The target was a bacterial protein containing a pyridoxamine 5'-phosphate oxidase N-terminal domain: MISDQLVEFLHGPSFLHLGTRDADLRPAHTAAVGAVAHDDRRTVTVFVPAARAGRALEHLRQNGRVALGAGQMSHEAYQFKGTFLSSRPTDEADIARQEAFRLRFLDSLRQGYPEEIARPLSLGFAYRPGVAITFRVEEIFRQTPGPGAGEKLA

The starting design was an 89-residue helical minibinder: MEDLFKLFKSFMEKVLEKVADFLKSMYKDGKYPHKPPHSELRKKLKEFVKEFAEDIKKSGGNPRVARAAAYLMMMMMYQRLITLYNVLR

A model of the two together, with the target as the first chain:
Amino acid sequence: MISDQLVEFLHGPSFLHLGTRDADLRPAHTAAVGAVAHDDRRTVTVFVPAARAGRALEHLRQNGRVALGAGQMSHEAYQFKGTFLSSRPTDEADIARQEAFRLRFLDSLRQGYPEEIARPLSLGFAYRPGVAITFRVEEIFRQTPGPGAGEKLA
Amino acid sequence: MEDLFKLFKSFMEKVLEKVADFLKSMYKDGKYPHKPPHSELRKKLKEFVKEFAEDIKKSGGNPRVARAAAYLMMMMMYQRLITLYNVLR
């Protein structure tokens, strides 16, 4: 399901957007700090700050529908849609992954932006105790702007 | 640093509010359309990004920094809106 290229993309310096919705189709966005594509090439774990996770978890108890948007400074972008499997508090390994992700994100920002932009944005994604949300990927779309935007890849 | 970050957050909240009416206008018969109008979303975001860059200049910020922050905001907000549509359909 998830190609080697997309695994590398998810583990790279990506902006991550978690989408959920309630039974009345009222959507919510939750910013995420890090994601892991698992060895089965079908499941993804995404890390969300606990202070911002409540609405998403409430939605996921109602209906398991998940969308994860991932984009990078190159404008390359993908959408991963699927079904919620489980959540748990982040552990020490997750915390290390989040910090490594934040540092890669900061380095990516510094390549294209002055420190006055890069530092505050990176701090907005600072490490925090959070929730690890795991979902099964069922559809993948290319969302890179231009030709092929919206194309289903899997 | 605090001034730019605060301005960035405040403006992102404004953009979400202003786009809410557009998103609500697309909701019909208990569902959102299967495909969002990508070009309309980008056009609206470009308008908001220009306003944000002006706000940074008005606060005494560096114009190059203002344009860079505005461009980054457009990129991030576009994918956020697409993610919201994808979870609905």

The site spanned a largely hydrophobic helical patch, including the target's Tyr113, Ile117 and Leu121, and a face of strands running past its Phe15, Pro27 and Gln79. The binder met it with its first and third helices. All structures and binding changes here were computed, and none was checked by measurement.

The first design changed lysine 24 to histidine and alanine 68 to lysine. Predicted affinity went sharply up. In helix 1, Lys24 had made no lasting contact, whereas histidine hydrogen-bonded to the target's Asp24 and lay against its Arg26. In helix 3, the longer Lys68 extended alanine's contact with target Tyr113 to Pro114. The binder's Glu17 also gained a salt bridge to Arg26. Either swap could have driven the gain, and both were carried forward.

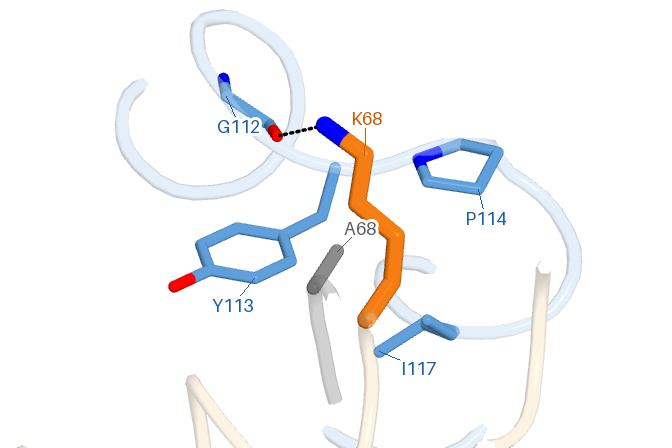
Alanine 68 to lysine near target Tyr113 and Pro114, with the old side chain gray, the new one orange and the target blue. Throughout, dashed lines are the polar contacts of just the one model drawn; some don't hold up in repeat predictions, and the text doesn't count them.

With leucine 72 to arginine, isoleucine 82 to glutamate and arginine 89 to glutamine in place, the binder was predicted to bind far worse than the best design so far. Arg72 hydrogen-bonded to the backbone of target Met73 but gave up Leu109 and Leu121, suggesting that charge suited this greasy spot poorly. Glu82 lost contact with the target's Gln79, and Gln89 lost a backbone hydrogen bond to its Lys81.

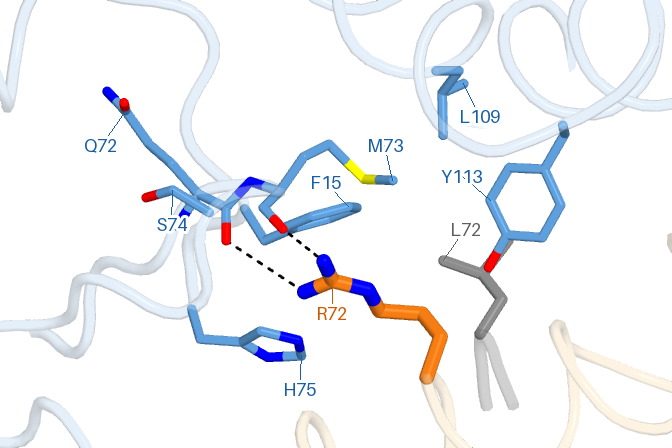
Leucine 72 to arginine among target Met73, Leu109 and Tyr113.

When isoleucine 82 to leucine and arginine 89 to asparagine went into the binder, computed affinity fell. Asn89 kept the backbone bond to target Lys81. Leu82 still met the target's Gln143 but no longer its Gln79, so the branching of this side chain may have mattered.

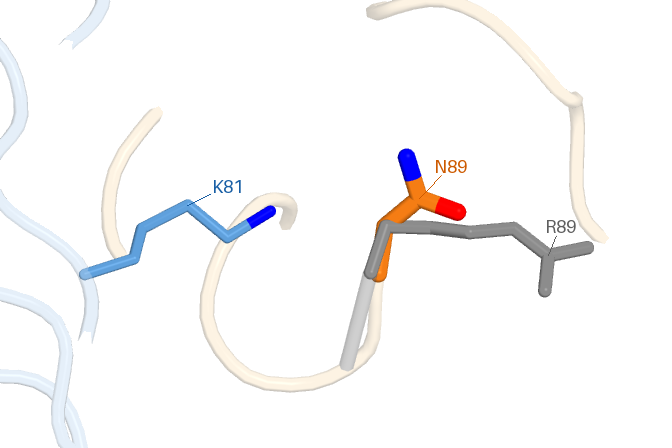
Arginine 89 to asparagine beside target Lys81.

Next came lysine 28 to threonine, tyrosine 71 to valine and leucine 84 to phenylalanine. Predicted affinity went steeply down. Short, neutral Thr28 could not keep lysine's salt bridge to target Asp24, and the binder's Glu17 also let go of target Arg26, both possible causes. Position 71 had little contact to lose, and Phe84 touched the same residues as leucine.

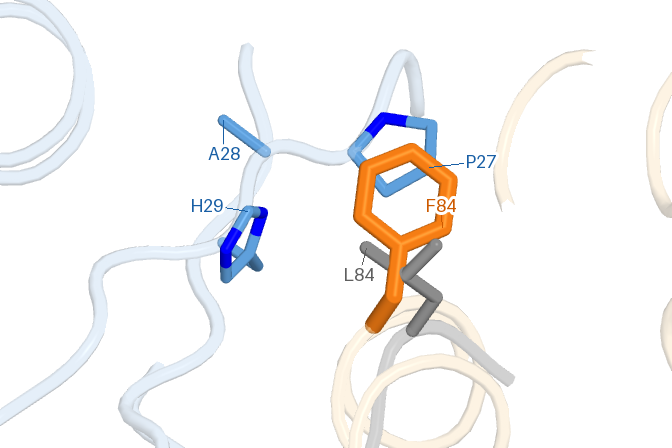
Leucine 84 to phenylalanine against target Pro27, Ala28 and His29.

With phenylalanine 5 to tryptophan, glutamine 79 to aspartate and leucine 84 to alanine, modelled binding was much weaker. Trp5 lost target Pro120, the shorter Asp79 lost a hydrogen bond to the backbone of target Gln143, and Ala84 no longer reached target Ala28 or His29. Each swap gave something up, so the blame could not be assigned.

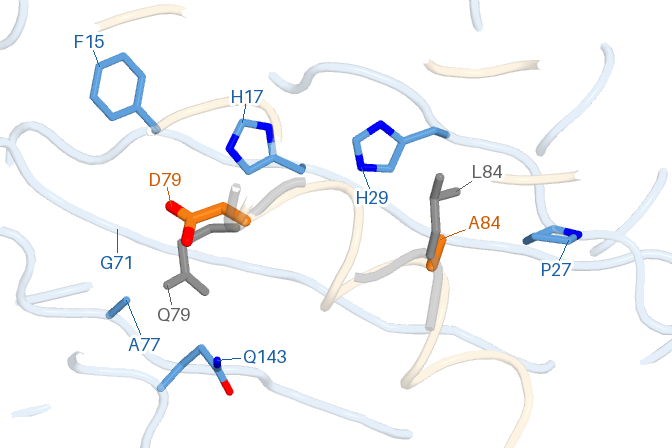
Glutamine 79 to aspartate and leucine 84 to alanine, with target Pro27, His29, Ala77 and Gln143.

When methionine 75 to histidine and valine 87 to isoleucine were introduced, predicted affinity held. His75 kept methionine's neighbours and added a hydrogen bond to the backbone of target Gln72, while the larger Ile87 also reached target Val66. The extra contacts brought no evident benefit, and neither swap was kept.

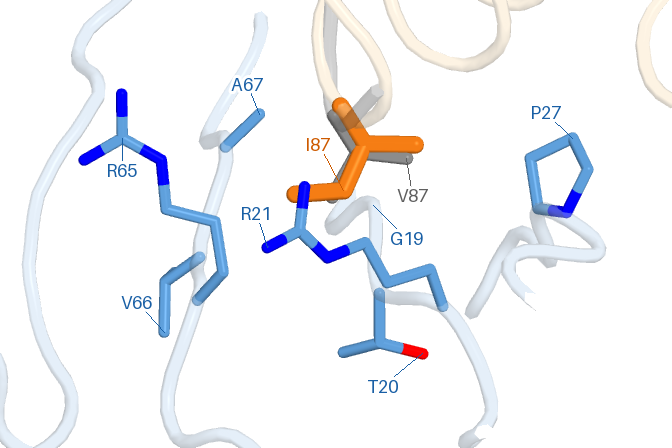
Valine 87 to isoleucine near target Gly19, Arg21 and Val66.

Another design combined leucine 4 to phenylalanine, tyrosine 71 to glutamate and asparagine 86 to serine. Computed affinity went up. The broad ring of Phe4 covered target Pro120 as well as Ile117, a plausible source of the gain. The smaller Ser86 preserved hydrogen bonds to the target's Gln79 and Lys81, while Glu71, like tyrosine, only grazed its Tyr113. All three swaps joined the best design so far.

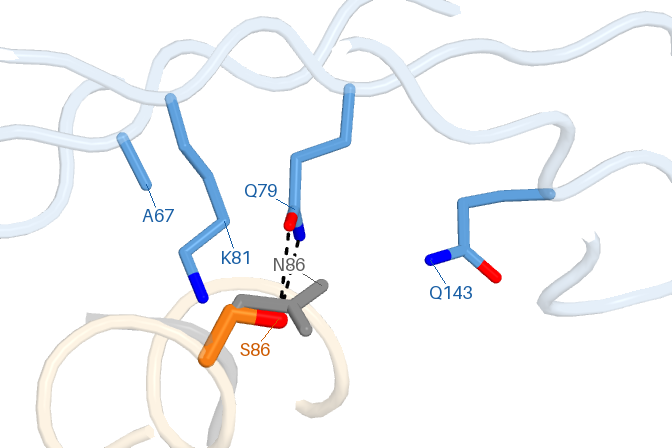
Asparagine 86 to serine beside target Gln79 and Lys81.

With alanine 69 to glutamate and arginine 89 to tyrosine, the binder was expected to bind far worse. Ala69 had sat snugly against target Ile117, and glutamate hardly engaged it. The binder's Phe4 lost that patch too, so a bulky charge may have disturbed the hydrophobic fit. Tyr89 gained backbone hydrogen bonds to target Arg65 and Lys81, but the design was dropped.

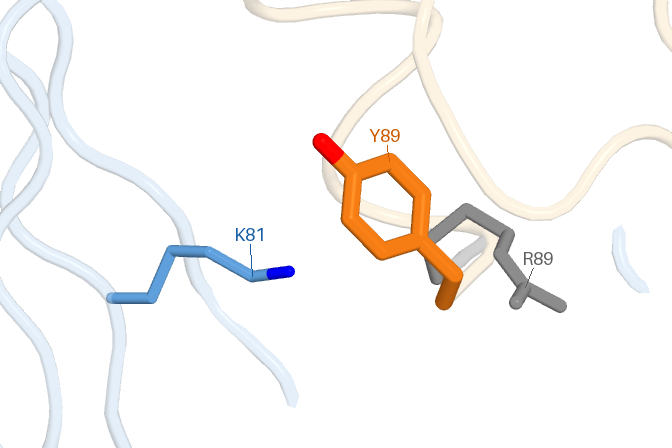
Arginine 89 to tyrosine beside target Lys81.

When serine 59 to asparagine, valine 87 to isoleucine and arginine 89 to asparagine went in, modelled affinity stayed about level. Position 59, in helix 2, remained off the interface. Ile87 spread onto target Arg65, Val66 and Ala67, and Asn89 made a backbone bond to Arg65. These positions appeared tolerant of such changes, though none was retained.

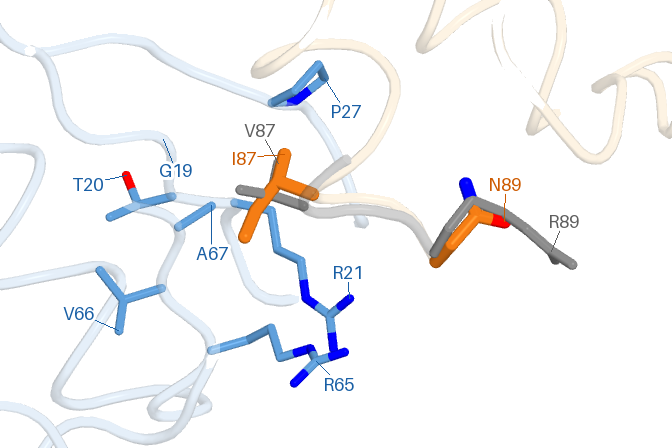
Valine 87 to isoleucine and arginine 89 to asparagine, with target Arg21, Arg65 and Ala67.

Phenylalanine 8 to leucine was then paired with valine 87 to aspartate. Predicted affinity went far down. Leu8 fell short of target Leu121, which the ring had reached. Asp87 hydrogen-bonded to the backbone of target Thr20 but lost Pro27 and the backbone bond to Arg21. Tucking a carboxylate into a site that had held valine probably added a cost for shedding water.

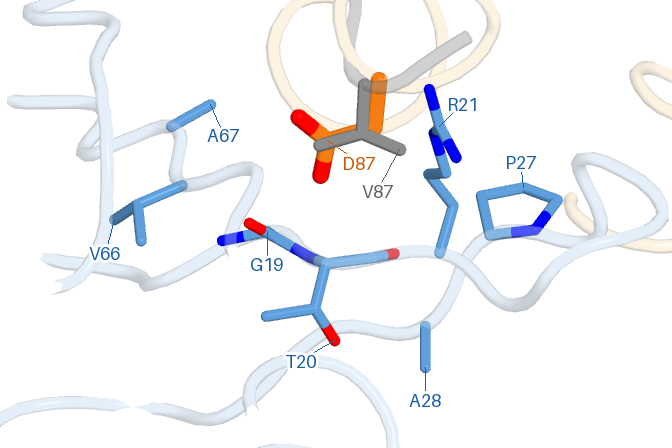
Valine 87 to aspartate near target Thr20, Arg21 and Pro27.

With valine 65 to isoleucine and methionine 76 to glutamate, computed binding was weaker. Ile65 added target Pro114 and Glu116 to its contact with Ile117, although the binder's Ala69 lost Ile117. Glu76 reached target His17 but put a charge against Phe15, whose ring likely suited methionine better.

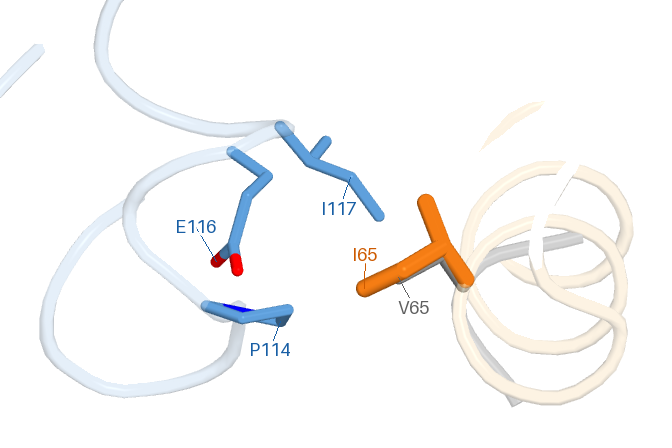
Valine 65 to isoleucine beside target Pro114, Glu116 and Ile117.

When methionine 12 to leucine and leucine 23 to phenylalanine were made, predicted affinity was essentially unchanged. Leu12 just brushed target His29, where methionine had no stable contact, and Phe23 loosened leucine's contact with target Pro27. Both positions seemed peripheral, and the best design so far stood.

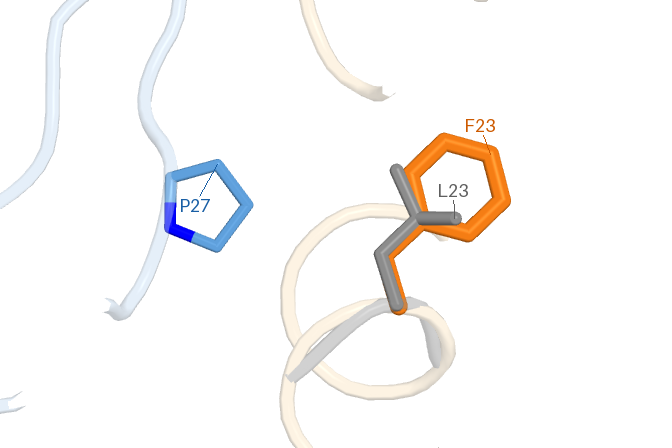
Leucine 23 to phenylalanine beside target Pro27.

The next swaps were tyrosine 27 to lysine, glutamine 79 to glycine and valine 87 to isoleucine. Modelled affinity went down. Lys27 still met target Leu25, and Ile87 had been tolerated before, which cast suspicion on Gly79. It lost glutamine's contacts with target Phe15 and Ala77, along with hydrogen bonds to His17 and Gln143.

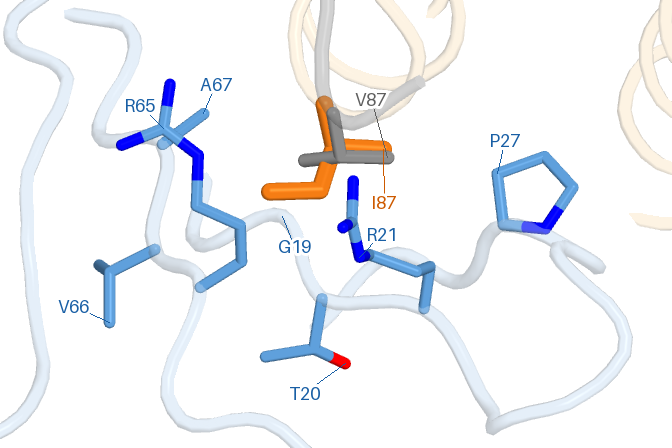
Valine 87 to isoleucine among target Thr20, Pro27 and Arg65.

With glutamate 17 to lysine, lysine 68 to proline and leucine 72 to phenylalanine, the binder was predicted to bind much worse. Reversing the charge at 17 removed salt bridges to target Arg26 and Arg55. Pro68 lost target Pro114 and a hydrogen bond to the backbone of Gly112, and may have strained helix 3. Phe72 kept leucine's partners and added target Phe15, so its own effect was unclear.

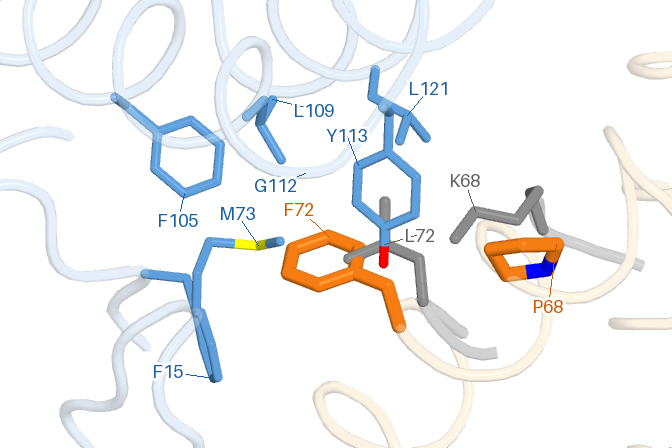
Leucine 72 to phenylalanine and lysine 68 to proline, with target Phe15, Gly112 and Tyr113.

When phenylalanine 8 to methionine, leucine 72 to serine and methionine 76 to glycine went in, computed affinity plunged. Met8 only skimmed target Leu121, Ser72 left Met73, Leu109 and Leu121 behind, and Gly76 lost Phe15. Together the swaps apparently hollowed out the hydrophobic centre of the interface.

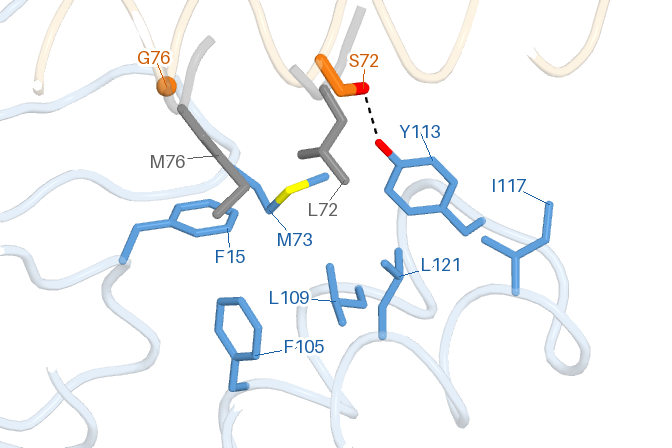
Leucine 72 to serine and methionine 76 to glycine, with target Phe15, Leu109 and Leu121.

A further design carried tyrosine 27 to methionine, leucine 72 to proline and isoleucine 82 to threonine. Predicted affinity went sharply down. Met27 largely withdrew from target Leu25, and Thr82 lost target Gln143. Pro72 lost target Leu109 and, lacking a backbone hydrogen-bond donor, may have distorted its helix.

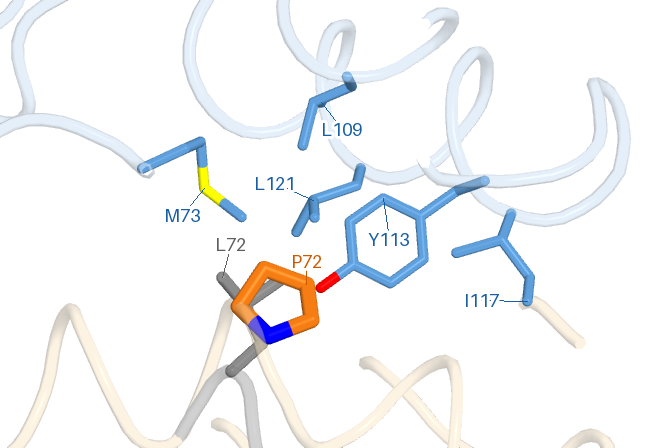
Leucine 72 to proline among target Met73, Leu109 and Leu121.

With glutamate 17 to aspartate, lysine 18 to valine and valine 87 to isoleucine, modelled binding was far weaker. Position 18 touched the target neither before nor after, and Ile87 again spread across the strands, though it lost target Pro27. Asp17 kept the negative charge yet lost the salt bridges to target Arg26 and Arg55, suggesting that glutamate's extra reach mattered.

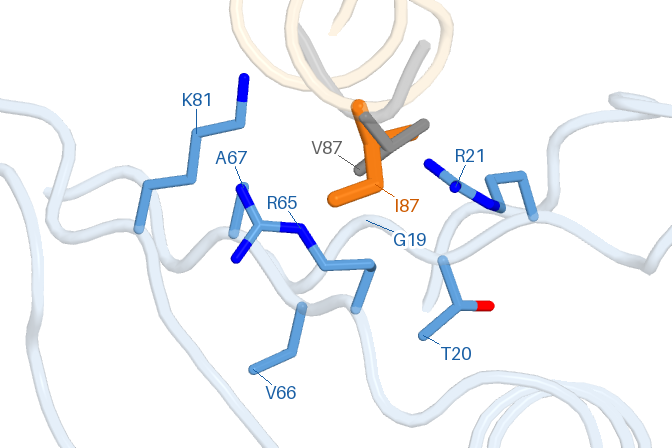
Valine 87 to isoleucine near target Arg21, Arg65 and Val66.

When phenylalanine 5 to tyrosine and leucine 16 to histidine were introduced, predicted affinity fell. Tyr5 gained a hydrogen bond to the backbone of target Gly124 but lost Pro120 and Phe125. His16 slipped away from target His29, and the binder's Glu17 lost target Arg26. Trading hydrophobic fit for polarity seemed not to pay.

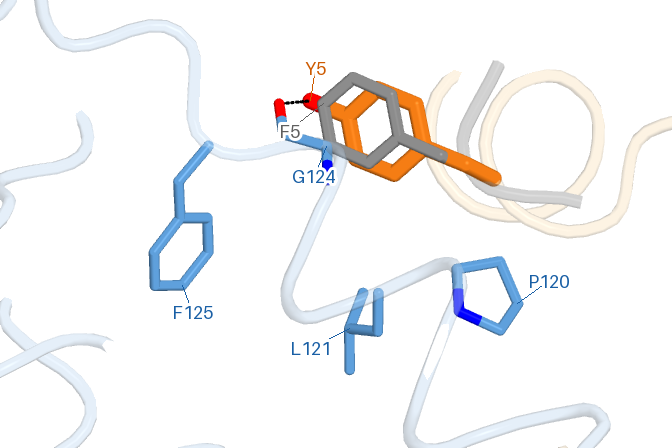
Phenylalanine 5 to tyrosine beside target Pro120, Gly124 and Phe125.

The best design overall was the seventh, carrying Phe4, His24, Lys68, Glu71 and Ser86. It had a confidently modelled interface and was predicted to bind far better than the start: MEDFFKLFKSFMEKVLEKVADFLHSMYKDGKYPHKPPHSELRKKLKEFVKEFAEDIKKSGGNPRVARKAAELMMMMMYQRLITLYSVLR

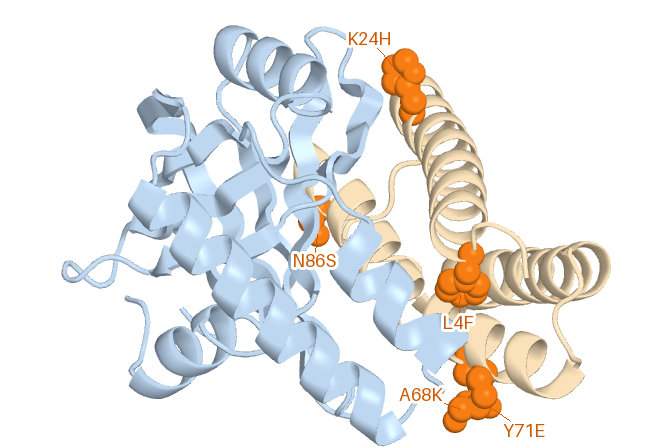
The final complex, with the target pale blue, the binder pale orange and the changed side chains as orange spheres.

So what did this target want? Swaps always came in groups, so lessons about single positions remained inferences. On the helical patch, the predictions favored phenylalanines at binder positions 4, 5 and 8, a small Ala69, a hydrophobic Leu72, and Lys68 lying along target Tyr113 and Pro114. Across the strands, they favored binder Met76 against target Phe15, a long, hydrogen-bonding Gln79, and aliphatic side chains at 82, 84 and 87, with valine or isoleucine serving at 87. Around target Asp24, Arg26 and Arg55, they favored polar partners with enough reach: the binder's His24, Lys28 and Glu17.

The predictions disfavored designs with charges at 69, 72, 76 or 87, prolines or glycines in helix 3, shortened hydrophobic anchors, or a shorter or oppositely charged residue at 17. An added hydrogen bond did not appear to make up for lost hydrophobic fit.